The target is a DUF3293 domain-containing protein from Vibrio.

Target sequence: MEISDELWRAYSDPYFRFEREVDYQRFAIVTAWNPASVWLSKLDNDKRNQHLAKEISHTCYCHVQVGNKDFSWIESSFAIPISPKQAIFIGRKYGQNTIYYIEGDQLFLLSCLAKQNRLSLGNWRRRCR

Starting minibinder sequence: VRTVEEVVRAIEREFEGDQAARFVAAVRRRADEVRRASDGRRTRASLPVEDGGRPYIIELDLN

A model of the two together, with the target as the first chain:
């Protein structure tokens, strides 16, 4: 499976709205919504996120909305202080093409597909709203 | 994978007004295009849709 150029460009311009401030040095942003960008109803997406939330319930996490610049679209997501390897495993399990990873100040777009790609997106705090 | 009518009902539940009408029309048009192009042999179609600047894929069962 390959990520289309159109999807990759869209994933490369995320904005974040955290439910509260986070003080994690290393964390992932993952979701179970819209696997592989295939649109599902809000009901189905929320059920998928309930399953993901149960799976990560043994660790700290924070709710975060991931969207475009004006948040005209939004995906409900989780910020989770786990390793990149664990984050990719979760992303693959929930059928995601990509996940986001923060290391210090740097934001990365990570592919979950067999050919692993990584793209630096700069300082994650500049994308917070 | 959802049938055309299941997708239409989901769009009507989750969108309103002109946006819902445009999405429904796009879904029906895509299903008709694939059926015509394949002479009814294909059972699935994909419709790329942009919603708020992010592309989504709507998958359709044409049966």

Nothing here was measured: the structures and the effects on binding are all computed predictions.

## Trial 1: Positions 15 and 54

With Phe15 to Tyr and Arg54 to Asn, the binder is predicted to bind about as well as the starting design, which is kept. Tyr15, in a loop, only grazes the target's Trp39, where phenylalanine packed. Asn54, on strand 2, stays against target Trp73 but loses the salt bridge to Glu75. New contacts from binder Gln19 and Phe23 may compensate.

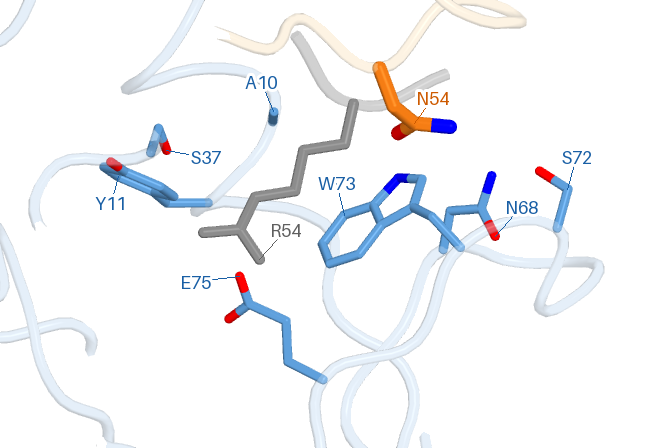
Arg54 to Asn near target Trp73 and Glu75, with the old side chain gray, the new one orange and target residues blue. These views use one predicted model apiece and draw its polar contacts as dashes; the text follows the consensus of the predictions, so the two can differ.

## Trial 2: Positions 53 and 54

For predicted binding, Gly53 to Asn with Arg54 to Lys is neutral, and neither is adopted. Lysine keeps the positive charge and the salt bridge to target Glu75, but leaves Trp73. In the adjoining loop, Asn53 settles against target Asn68 while binder Gly52 loses its backbone hydrogen bond there, apparently an even trade.

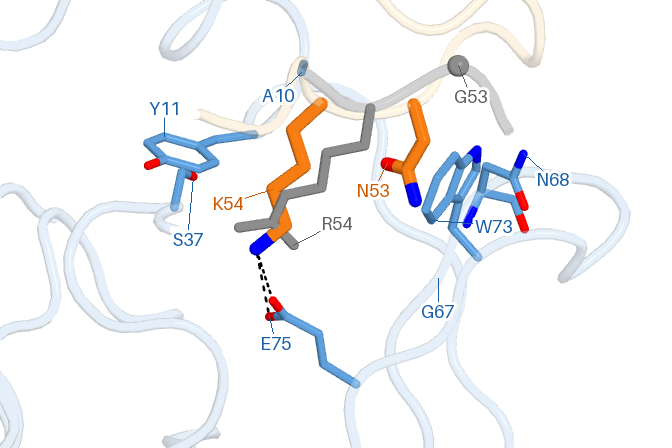
Arg54 to Lys and Gly53 to Asn, with target Asn68, Trp73 and Glu75.

## Trial 3: Position 10

The computed verdict on Ala10 to Tyr is weaker binding, so alanine stays. This residue of the binder's first helix rests against target Trp39. With tyrosine there is no reliable model of the complex, so I can only suspect that a long, rigid ring fits this spot poorly.

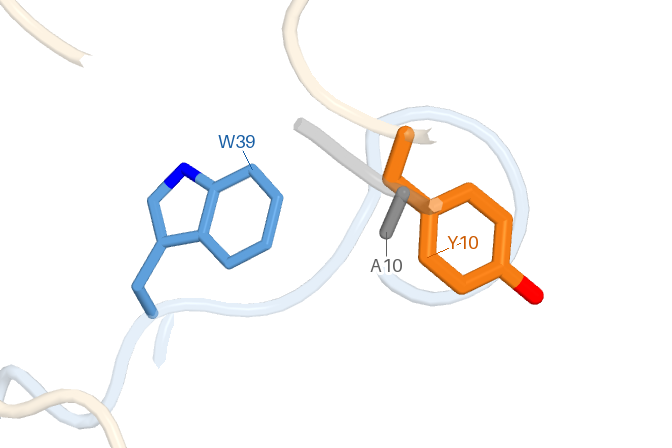
Binder Ala10 to Tyr beside target Trp39.

## Trial 4: Positions 52 and 54

With Gly52 to Ser and Arg54 to Asn in place, expected binding is about the same, and the starting design stands. The loop loses its backbone hydrogen bond to target Asn68, while Asn54 gives up target Glu75 and only brushes Trp73. Other contacts shift, perhaps offsetting this: binder Gln19 reaches target Ser72, and binder Pro55 exchanges target Glu6 for Trp73.

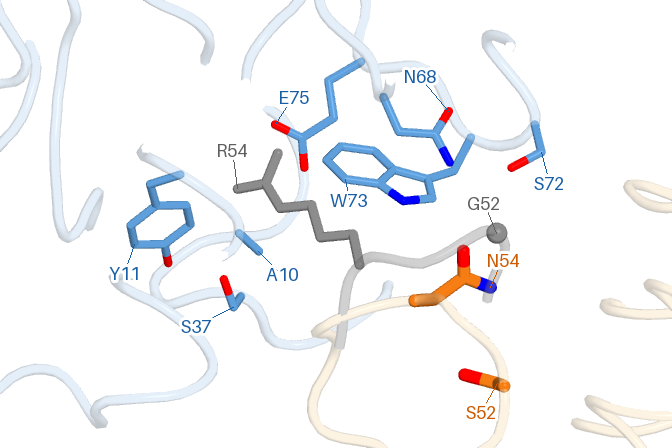
Arg54 to Asn and Gly52 to Ser, with target Asn68, Trp73 and Glu75.

## Trial 5: Positions 19 and 59

The variant carrying Gln19 to Asp and Glu59 to Gln is predicted to bind much like the best design so far, and is not kept. Position 19, on helix 2, has no consistent target contact either way. On strand 2, glutamine lies against target Val38 as the similarly shaped glutamate did. Binder Arg2, meanwhile, moves from target Trp39 to Ser41 and Asp44.

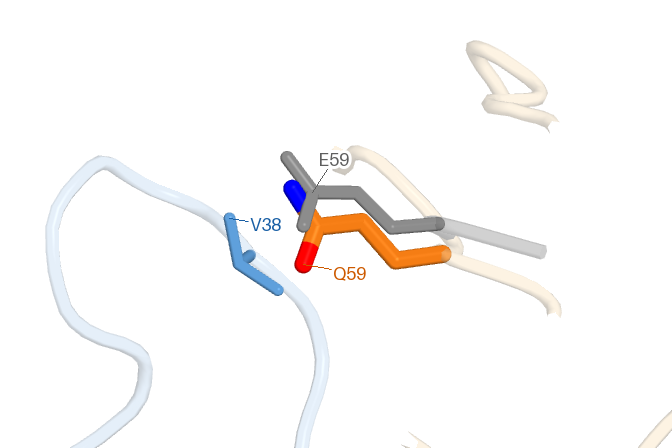
Glu59 to Gln beside target Val38.

## Trial 6: Positions 56 and 59

As far as modelled binding goes, Tyr56 to Gln with Glu59 to Pro is detrimental, and both are dropped. The original residues contact target Asn34 and Val38, respectively; the variant cannot be placed with confidence. Proline lacks a backbone NH and could distort strand 2, which hydrogen-bonds to the target backbone, but losing the aromatic ring might matter as much.

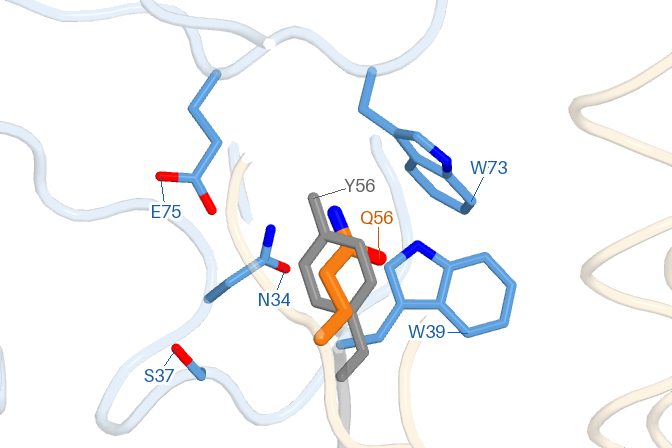
Tyr56 to Gln, with target Asn34, Trp39 and Trp73.

## Trial 7: Positions 2 and 14

The prediction for Arg2 to Thr with Glu14 to Ile is worse binding, so neither is kept. Arg2 was hydrogen-bonded to the backbone of target Trp39, and Glu14, on helix 1, to that of target Lys42. The new arrangement is uncertain, though threonine has much less reach than arginine, and isoleucine's side chain cannot hydrogen-bond.

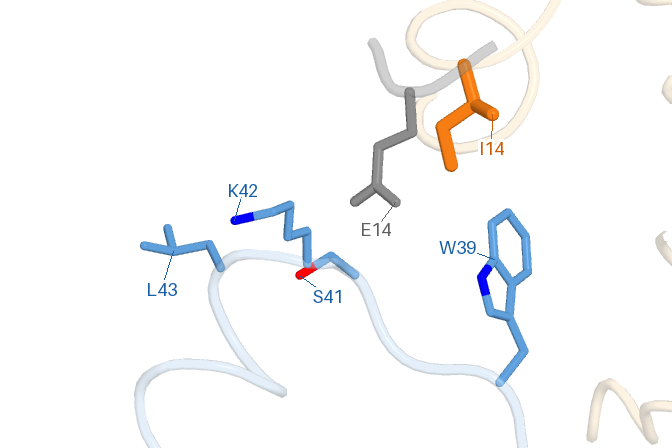
Glu14 to Ile near target Ser41 and Lys42.

## Trial 8: Positions 19 and 49

With Gln19 to Thr and Val49 to Arg, the binder is expected to bind less well, and the pair is set aside. Neither Gln19 on helix 2 nor Val49 on strand 1 had a lasting target contact, and the variant has no dependable bound structure. The contacts do not explain this loss.

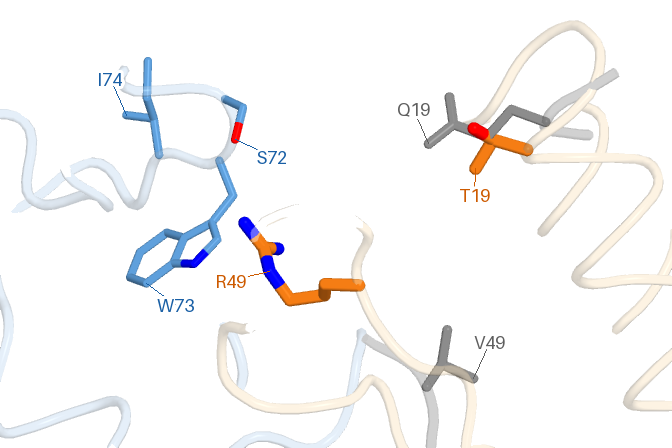
Val49 to Arg and Gln19 to Thr, laid onto the earlier design's pose, with target Ser72, Trp73 and Ile74.

## Trial 9: Positions 25 and 51

The Ala25 to Pro and Asp51 to Pro variant is predicted to roughly match the best design so far, which stays. Position 25, on helix 2, does not engage the target, and position 51, on strand 1, only skims target Trp73 before and after. That fits an essentially unchanged interface.

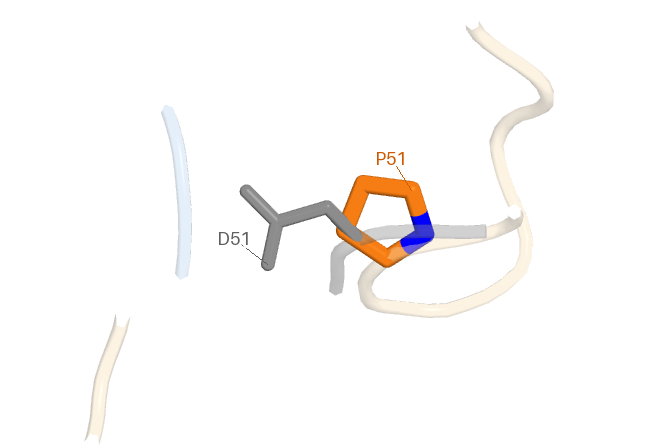
Asp51 to Pro, with no target residue close enough to be drawn.

## Trial 10: Position 51

For predicted binding, Asp51 to Phe is strongly beneficial, giving the new best design so far. Where aspartate hardly reached target Trp73, phenylalanine packs against both Trp39 and Trp73. Binder Pro55 also gains a backbone hydrogen bond to target Ser37. This substitution stands alone, so it earns the credit; presumably a nonpolar ring suits the tryptophans much better than a carboxylate that prefers water.

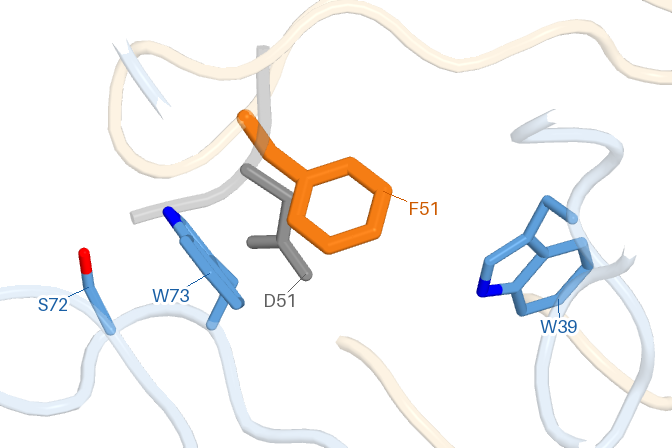
Asp51 to Phe, with target Trp39, Ser72 and Trp73.

## Trial 11: Positions 2 and 51

The computed verdict on Arg2 to Val with Phe51 to Asp is far weaker binding, so Arg2 and Phe51 remain. No trustworthy pose emerges. Undoing the previous gain could explain much of the drop. Arg2 also lay against target Trp39 and Leu40 and hydrogen-bonded to the Trp39 backbone, but its share cannot be separated.

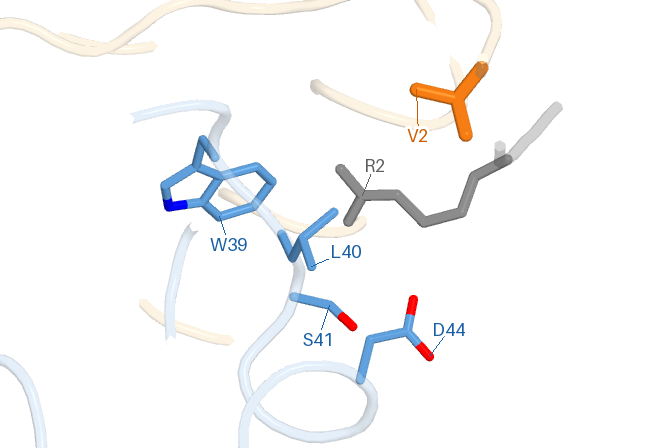
Arg2 to Val near target Trp39, Leu40 and Asp44.

## Trial 12: Positions 54 and 57

With Arg54 to Pro and Ile57 to Val, expected binding is far worse, and both are rejected. Proline still contacts target Ala10 and Trp73 and adds Tyr11, but loses arginine's hydrogen bond to Ser37 and salt bridge to Glu75. The shorter Val57 keeps its backbone pairing but loses target Val38. Asparagine gave up the same salt bridge in earlier, neutral trials, so I suspect lost packing or a constrained backbone contributes; binder Pro55 also loses its bond to target Ser37.

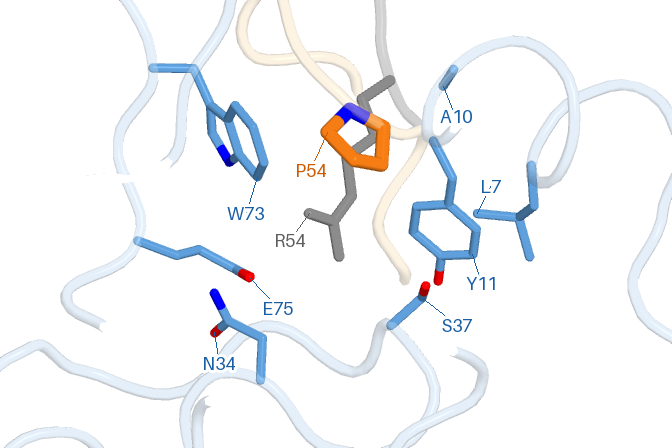
Arg54 to Pro, with target Ala10, Tyr11, Ser37, Trp73 and Glu75.

## Trial 13: Position 59

The Glu59 to Gln variant is predicted to bind less tightly than the best design so far, so glutamate stays. Both side chains lie against target Val38, and binder Tyr56 even gains contact with target Asn34, so the contacts offer no explanation. The neutral result in trial 5 came with a second substitution and a different background.

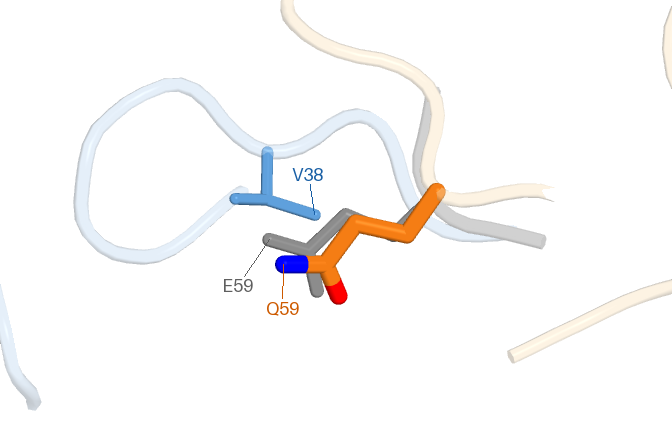
Glu59 to Gln next to target Val38.

## Trial 14: Positions 46 and 56

As for modelled binding, Ser46 to Arg with Tyr56 to Trp is beneficial, and both are carried forward. Tyrosine lay against target Trp39, whereas the broader indole spans Asn34, Trp39 and Trp73. Binder Phe23 gains contact with Trp39 as binder Phe51 loses it. Arg46, on strand 1, just reaches target Val38, which serine did not. Trp56 looks the likelier contributor, but neither is tested alone.

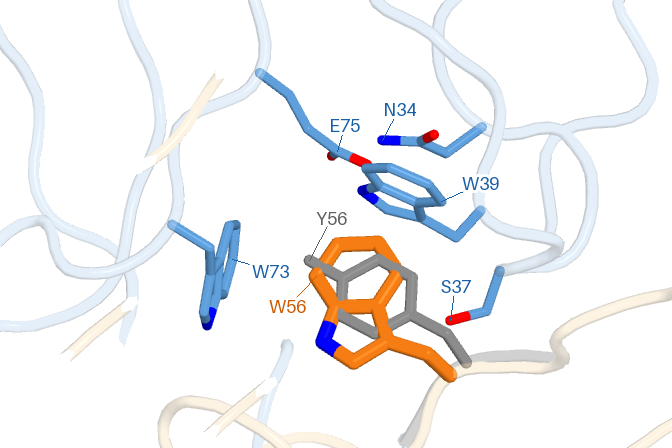
Tyr56 to Trp, with target Asn34, Trp39 and Trp73.

## Trial 15: Positions 15 and 19

The prediction for Phe15 to Tyr with Gln19 to Asp is improved binding, and both join the best design so far. Tyr15 keeps the ring against target Trp39 and adds a hydrogen bond to it, while Asp19 sits against target Ser72, which glutamine only grazed. Each appeared earlier in a neutral pair, so the benefit may depend on their combination or on the aromatic residues acquired since.

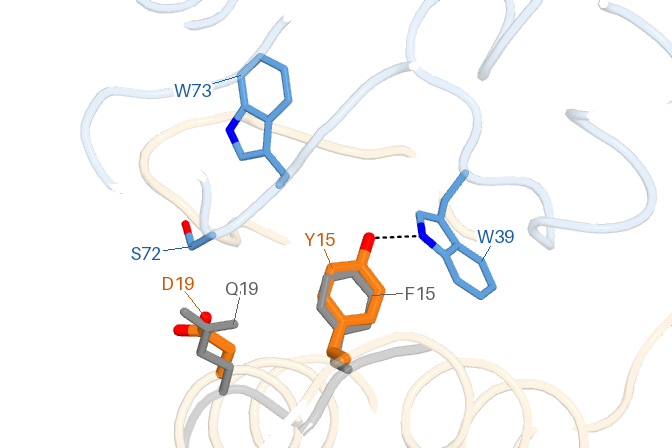
Phe15 to Tyr and Gln19 to Asp, with target Trp39, Ser72 and Trp73.

## Trial 16: Positions 11 and 56

With Ile11 to Met and Trp56 to Tyr, the binder is expected to bind far worse, and neither is retained. Met11, on helix 1, still meets target Trp39, and Tyr56 keeps tryptophan's partners while adding a hydrogen bond to target Trp73. However, binder Ala10 and Tyr15 both lose their hold on Trp39. The fit around that ring may matter more than the contacts gained.

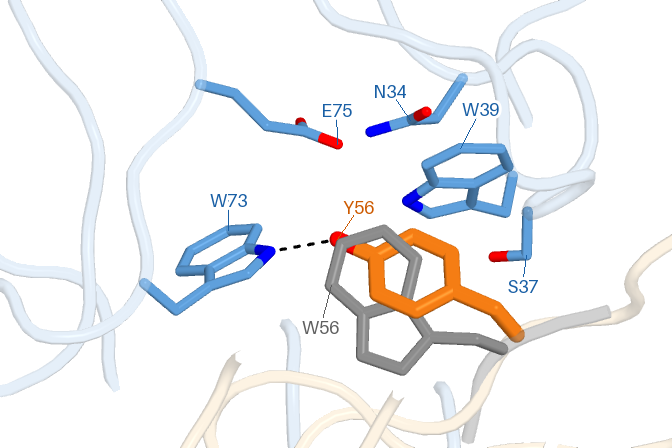
Trp56 to Tyr, with target Asn34, Ser37, Trp39 and Trp73.

## Trial 17: Positions 15 and 53

For predicted binding, Tyr15 to Arg with Gly53 to Lys is detrimental, and both are discarded. Arg15 hydrogen-bonds to the backbone of target Ser72, but abandons tyrosine's packing and hydrogen bond with Trp39. Position 53 remains at the fringe of target Ala10. Losing the ring is the more visible cause, although replacing a flexible loop glycine could also cost something.

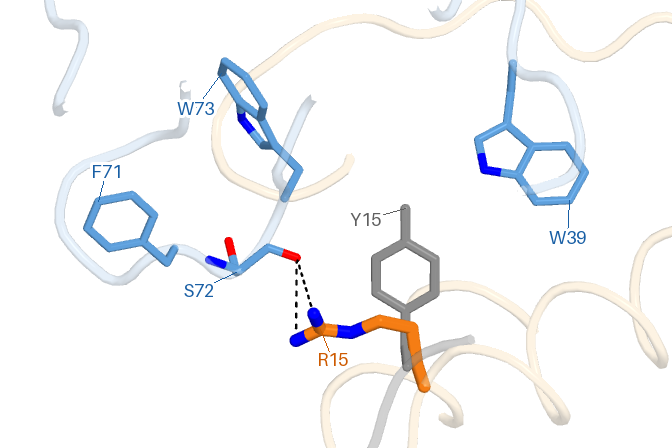
Tyr15 to Arg, with target Trp39, Ser72 and Trp73.

## Trial 18: Positions 10 and 14

The computed verdict on Ala10 to Leu with Glu14 to Asp is stronger binding, and both helix 1 substitutions are kept. Leucine retains target Trp39 and extends to Ser41, which the shorter Asp14 relinquishes while keeping its hydrogen bond to the target's Lys42 backbone. Binder Val7 and Arg2 gain contacts with target Trp39 and Asp44, respectively. Leucine may fill space that tyrosine could not fit in trial 3, though its effect is not isolated.

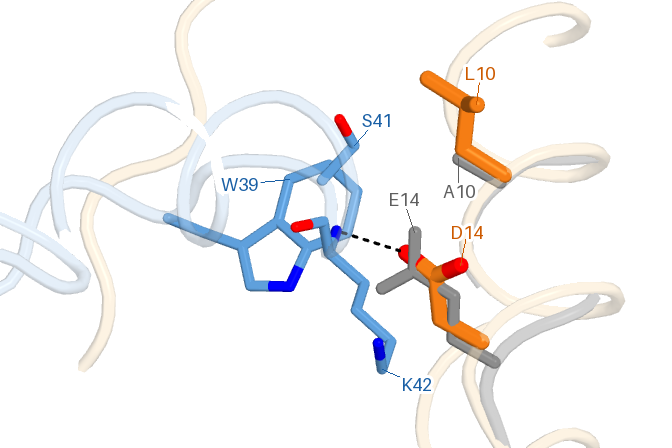
Glu14 to Asp and Ala10 to Leu, with target Trp39, Ser41 and Lys42.

## The final design

The best design overall is predicted to bind far better than the start, and its interface is modelled with confidence. It carries Ala10 to Leu, Glu14 to Asp, Phe15 to Tyr, Gln19 to Asp, Ser46 to Arg, Asp51 to Phe and Tyr56 to Trp.

Final sequence: VRTVEEVVRLIERDYEGDDAARFVAAVRRRADEVRRASDGRRTRARLPVEFGGRPWIIELDLN

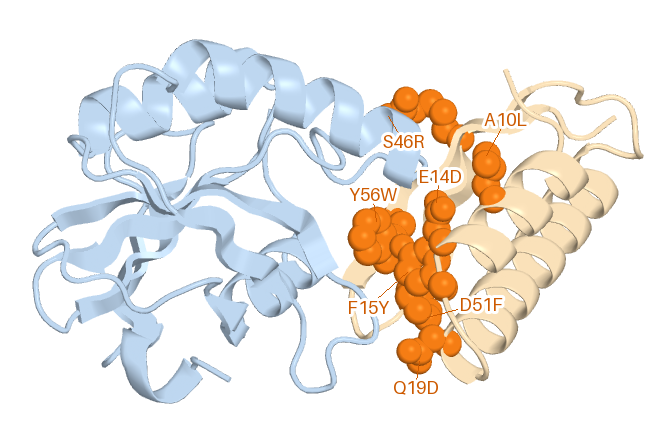
The whole final complex, target pale blue and binder pale orange, with side chains that differ from the start as orange spheres.

## What this target wants

Above all, the predictions favor nonpolar and aromatic side chains around target Trp39 and Trp73. Binder Val7, Leu10, Ile11, Tyr15, Phe23 and Trp56 gather around Trp39, with Tyr15 and Trp56 also reaching Trp73. Phenylalanine at binder position 51 is the clearest single gain, although it ends up against target Ser72.

They also favor an intact strand 2, where Ile57 pairs with the backbone of target Ser37 and Trp39, and both Ile57 and Glu59 lie against target Val38. Around this core, the preferred design is polar: Arg2 pairs with target Asp44, Asp14 bonds to the target's Lys42 backbone, and Asp19 meets target Ser72. Arg54 pairs with target Glu75, though early variants tolerated lysine or asparagine there.

The predictions argue against tyrosine at binder position 10, aspartate at 51 and glutamine at 59. With less certainty, since these came in pairs, they discourage proline at 54 or 59, smaller residues at 2, 56 or 57, methionine at 11, isoleucine at 14, and giving up the aromatic ring at 15.